A helical minibinder against restriction endonuclease subunit R

The binder covered a patch of strands and loops on restriction endonuclease subunit R from Flavobacteriales, where basic side chains lay among aromatic and aliphatic ones. All structures and binding effects described here were computed, and none was measured.

Target sequence, possibly a single domain of the protein: MVALHFRPYTFRFKNKENKRLIFDPVRKLFVVLTPEEWVRQHVIQWLLIDKSQSPHLMSVERQITYNNMVKRCDIVVYHPDGRIKLIVECKAPEIPLDQSTFDQIARYNLVLEADYLMVSNGLKHIYCLVDQKEKAYSFLEDLPF

Starting binder, 63 residues: MISKKYLREIEQLLGENFIDFYRAVARLLKKYGVSEEEAKEILDELINIKERIDKEIERRIEQ

Modelled complex:
């Protein structure tokens, strides 16, 4: 797999039916290792280790229903009171991050109301603070938690 | 006694849906004006239950 712009983390792998699998510590299962999954698992480790987020207050590749809208979110981090703190969209490293990537996550956030947004292809990371009241976004150098 | 086959499926459903349940409980506690201290105790107990489920799932993965 490609080296990503993250600290090195320790991962669990296994092989099954000629596929390499990677362990997801939030979902507690092995999933097929794809370029996008490689990015997702690095973001998960960064959140758990470097941002000290609880795996019990995270969801991964989960459908979220909100006001009859259905959205499959790559990674969601929740506040202890149940509000959404962060939504992350992960892309494979060969996919450049562009305006349409950010527009998509921003559009869903009108309903989901996360405090922060993140988009990553593992080589470039974009962080955003959302002001729900003013419906404004501020780009950040890192997440402040 | 529930068959191990069904227990595995039940634990997976709880693991996959835990956060929705957690958030629903948090909303109900707020709606009914439960104190912040009591709400925290209840939500922390939900986290403890999830941790026990996760440990059981992890134990089965290692087998």

In the starting model, the binder's first helix set I19, Y22 and R23 against target L57, Y78, P80 and G82, while E16, N17 and D20 made polar contacts with target R62. The second helix lay against target H56 and K28. Each design was made from the current lead, initially this sequence, and compared with it.

The first design, I61→F, ranked far lower. Near the end of the second helix, I61 had packed against target F23 and F30. An aromatic ring might have suited such neighbors, but the model could no longer place the binder reliably, perhaps because the larger side chain did not fit.

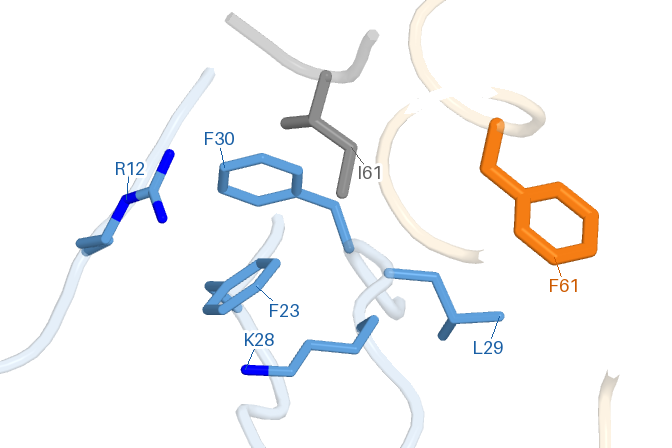
I61→F overlaid on the earlier pose near target F23 and F30, with the old side chain gray, the new one orange and target residues blue. The close-ups each come from a single predicted structure, whose polar contacts are dashed; some don't hold up in repeat predictions, and the text doesn't count them.

A26→D, in the first helix, was also a much poorer predicted binder. The alanine had only grazed target D81, and the mutant yielded no dependable complex. Repulsion between neighboring carboxylates was a plausible cause.

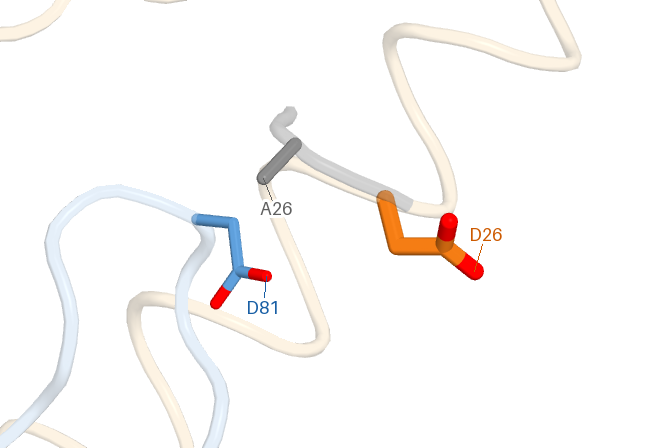
A26→D overlaid on the earlier pose beside target D81.

With E16→Q, the design came out behind in the prediction. This first-helix residue had hydrogen-bonded to target R62 through a backbone contact, and the mutant's placement was uncertain. The amide may have lost a general attraction between the acid and this basic region.

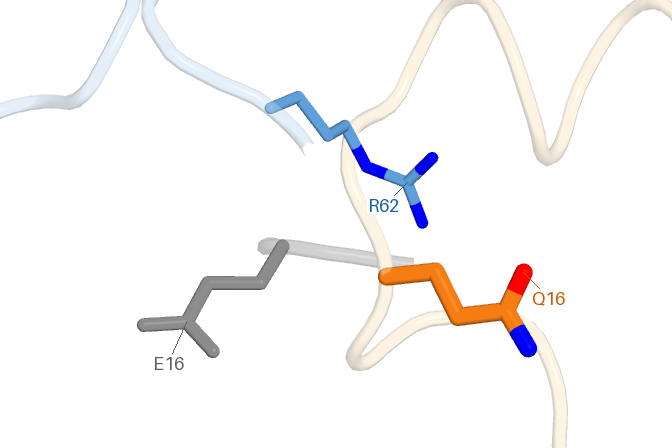
E16→Q overlaid on the earlier pose beside target R62.

E11→L ranked far higher and became the current lead. The glutamate, in the first helix, had made no lasting target contact, whereas leucine packed against target K28. Lysine has a long hydrocarbon stem, and covering it probably supplied useful nonpolar contact. Binder Q12 also settled against target L29, and K50 replaced D54 as the hydrogen-bond partner of target H56.

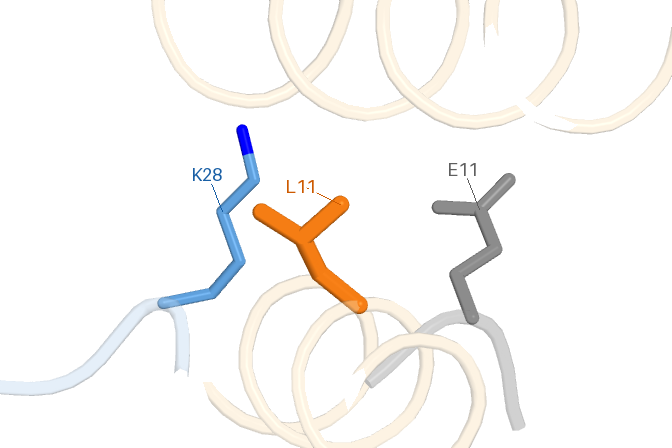
E11→L beside target K28, with the old binder overlaid on the new pose.

The calculation disfavored E16→Q/I47→A. Q16 kept the backbone hydrogen bond with target R62, and binder N17 gained a bond to that arginine. In the second helix, however, I47 had packed against target H56 and L57, and alanine hardly reached H56. Lost packing may have contributed, but E16→Q had already ranked lower alone.

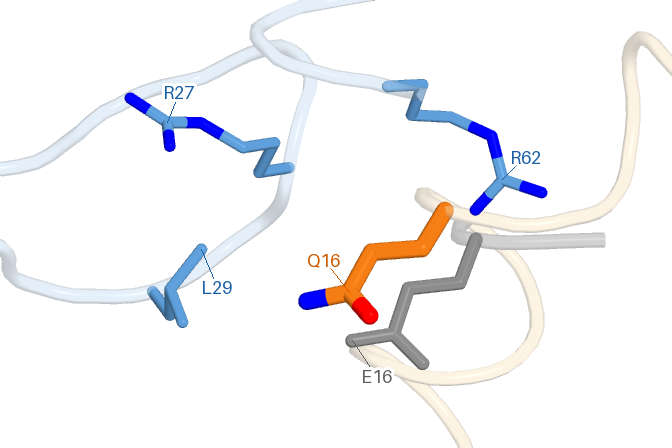
E16→Q with target R27, L29 and R62.

R23→K was predicted to bind worse. From the first helix, arginine had lain against target Y78 and hydrogen-bonded to the backbone of G82. Lysine touched both but lost the bond, and the salt bridge from binder D20 to target R62 disappeared, although E16 now packed on R62. Positive charge alone evidently could not replace the reach and geometry of the guanidinium group.

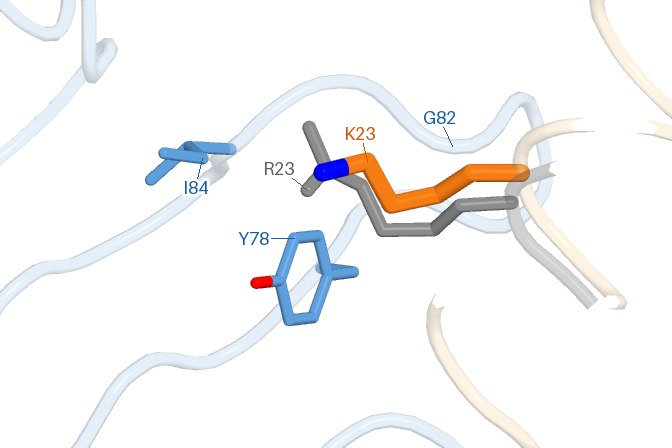
R23→K with target Y78, G82 and I84.

The pair Q12→F/R23→F ranked lower. Binder F12 packed against target L29 as glutamine had, while F23 contacted target Y78, D81 and G82 but could not make arginine's hydrogen bond. Binder I19 shifted from target L57 to S59, and binder R8 approached the like-charged target R12. The result again suggested a need for that hydrogen bond, though the mutations were not separated.

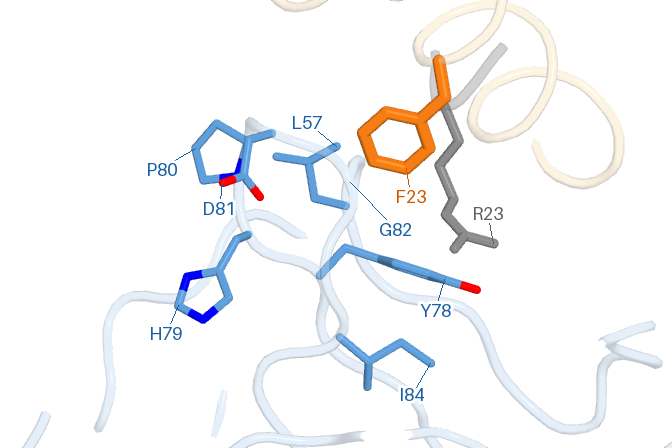
R23→F among target Y78, D81, G82 and their neighbors.

I19→N/Y22→I fell far behind in the prediction. In the first helix, I19 had packed against target L57 and Y78, and Y22 had covered L57 and P80 while hydrogen-bonding to the P80 backbone. No reliable arrangement emerged for the mutant. Placing an amide in a nonpolar patch and removing the tyrosine's ring and hydroxyl could each have been responsible.

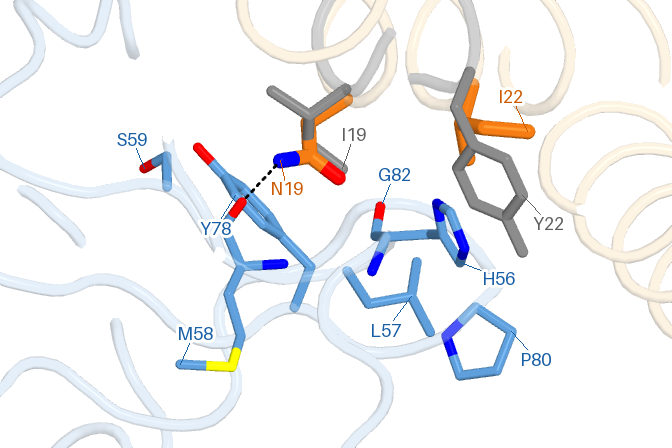
I19→N/Y22→I with target L57, Y78, P80 and nearby residues.

E58→R was a poorer predicted binder. This second-helix glutamate had formed a salt bridge with target K28, and arginine put a positive charge near the lysine instead. Exchanging attraction for repulsion was the likely explanation.

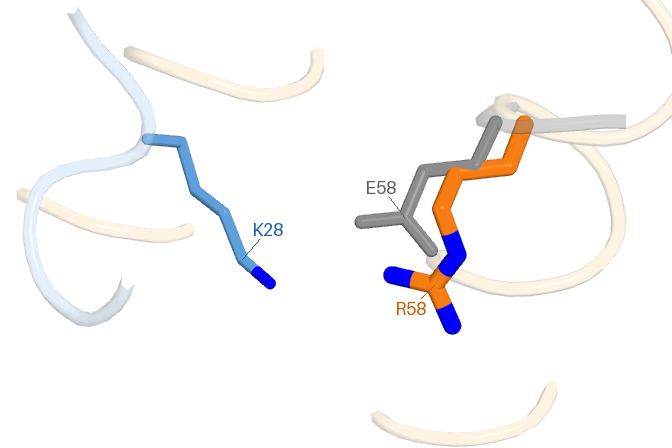
E58→R beside target K28.

The design carrying F18→L ranked far lower. Phenylalanine had reached from the first helix to pack against target H56, and with leucine the binder's position became uncertain. Leucine preserved the hydrophobic character, so the flat aromatic surface may have mattered against the histidine ring.

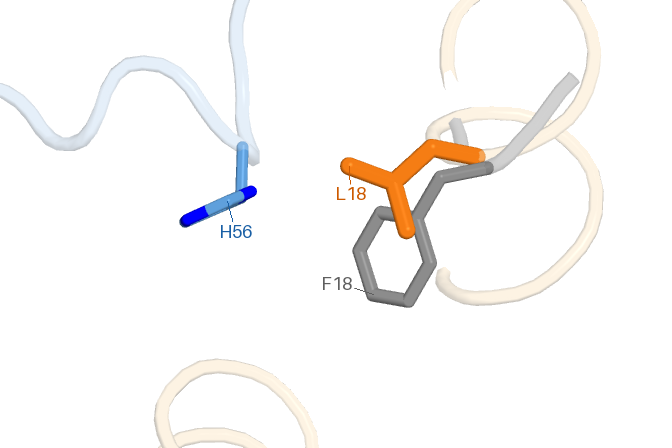
F18→L beside target H56.

F18→V/K50→R was strongly disfavored as well. Both original residues had packed on target H56, with K50 adding a hydrogen bond from the second helix. The model settled on no trustworthy complex. Because replacing F18 alone had been so costly, this said little about arginine at position 50.

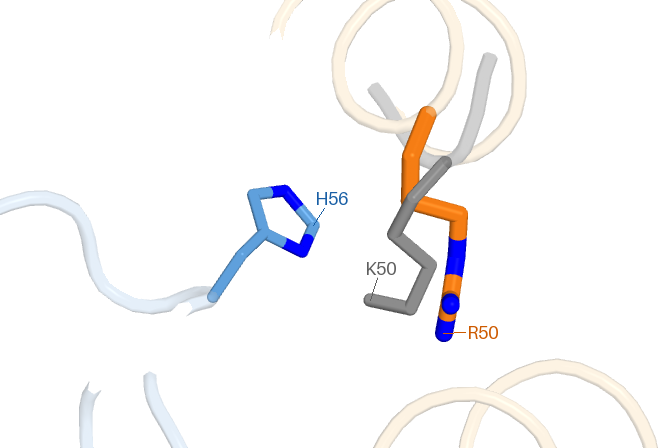
K50→R beside target H56.

F18→T/E51→L was predicted to bind much worse, again without a well-defined placement. Threonine replaced the ring next to target H56 with a small polar group, while E51, in the second helix, had only brushed that histidine. The loss of F18 could have sufficed, leaving the effect of L51 unknown.

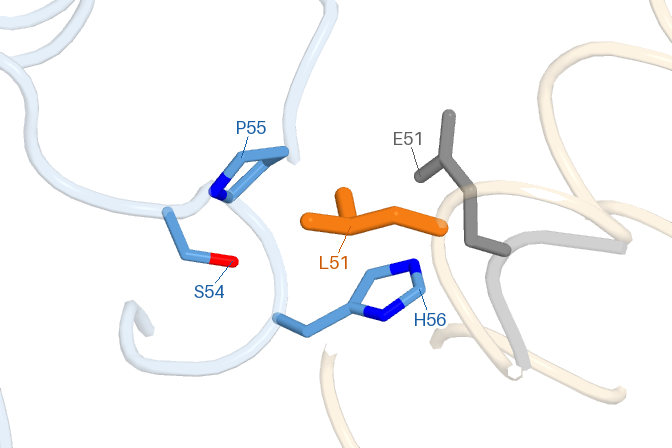
E51→L near target S54, P55 and H56.

I47→V left the ranking essentially unchanged, and the current lead was kept. Valine still packed against target H56 but no longer reached L57. That contact therefore seemed dispensable, provided that a branched side chain remained against the histidine.

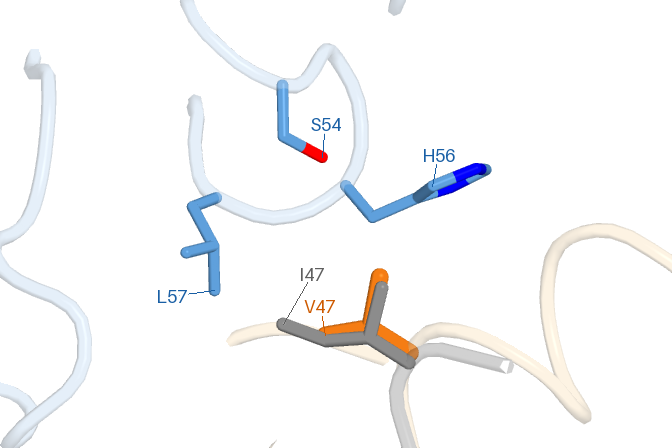
I47→V with target S54, H56 and L57.

G15→A/E41→R came out ahead in the prediction and became the current lead, with L11 retained. In the first helix, glycine had scarcely touched target V26, whereas alanine packed against target R27 and K28. Binder Q12 also gained packing on K28 and a hydrogen bond to its backbone. Position 41, in the second helix, made no persistent target contact with either residue. Alanine, which adds a methyl group and favors helices, was the likelier contributor, but neither mutation was tested alone.

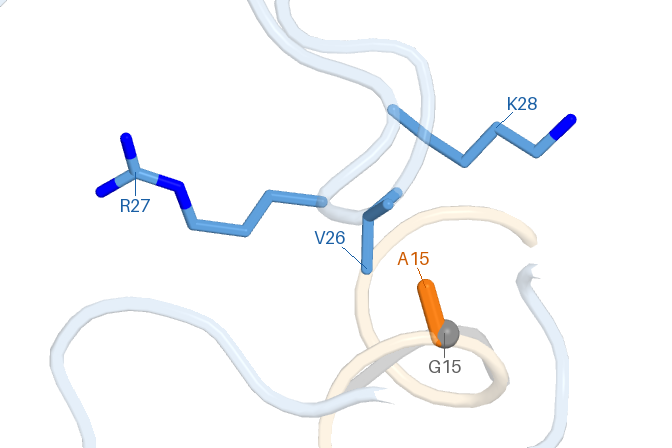
G15→A with target V26, R27 and K28.

A15→P ranked far lower. Proline packed against target V26 and R27 in place of R27 and K28, and binder E16 traded its backbone hydrogen bond with target R62 for simple packing. Proline lacks an amide hydrogen and restricts the backbone, so it may have distorted this stretch of the helix.

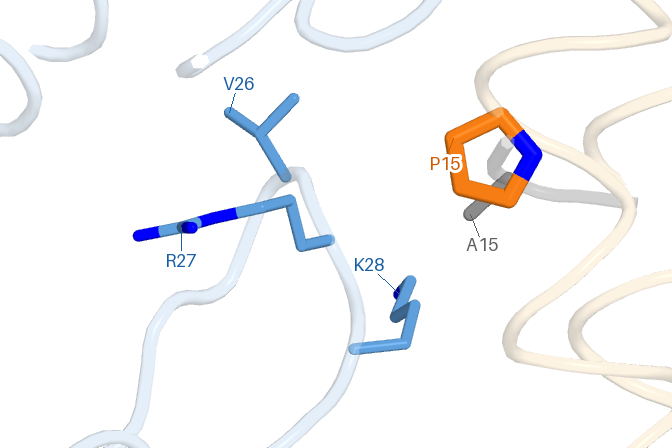
A15→P with target V26, R27 and K28.

The calculation disfavored D54→H. The second-helix aspartate had lain at the fringe of target K28 and H56. Histidine packed against K28, but binder Q12 lost both its packing and its hydrogen bond there. The ring may have displaced a more useful contact, and it also removed a negative charge near the lysine.

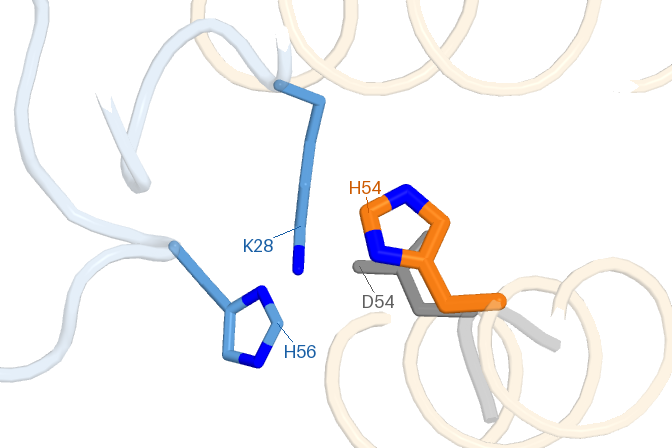
D54→H with target K28 and H56.

F18→A/Y22→M was a poorer predicted binder. A18 made only glancing contact with target H56, as did M22 with L57 and P80, and the tyrosine's hydrogen bond was gone. Binder A15 lost its packing on target R27 and K28. New contacts from binder A26, L43 and E51, to target D81, P80 and H56 respectively, apparently did not compensate. The contacts did not explain why this design fell less far than the other F18 replacements.

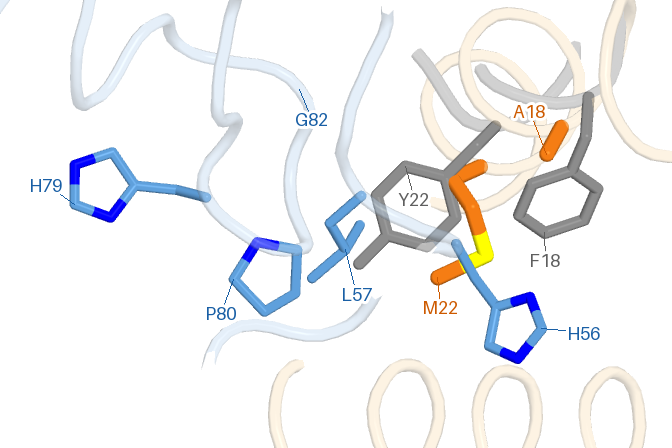
F18→A/Y22→M with target H56, L57 and P80.

The best design overall carried E11→L/G15→A/E41→R. It ranked far above the starting binder and had a confidently modelled interface.

Final sequence: MISKKYLREILQLLAENFIDFYRAVARLLKKYGVSEEEAKRILDELINIKERIDKEIERRIEQ

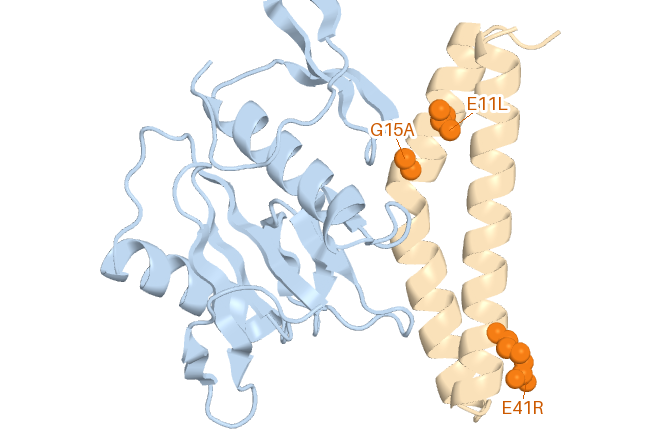
The final complex, with the target pale blue, the binder pale orange and the side chains that differ from the start shown as orange spheres.

On this target, the predictions favored a binder that surrounded target K28, with leucine at position 11 packing against it, Q12 bonding to its backbone and an acid at 58 meeting its charge. A small alanine at 15 fitted beside it, although that gain was shared with R41. Target H56 was best served by phenylalanine at 18 and isoleucine or valine at 47, with K50 and E51 supplying hydrogen bonds in the final model. The patch formed by target L57, Y78, P80 and G82 favored arginine at 23 and, on evidence from paired mutations, a hydrophobic residue at 19 and tyrosine at 22. Near target R62, glutamate was preferred to glutamine at 16, and D20 provided a salt bridge.

The calculations argued against an acid at 26 beside target D81, a positive charge at 58, proline at 15, and the rings tried at 54 and 61. They consistently disfavored designs that gave up F18 or the backbone hydrogen bonds made by Y22 and R23.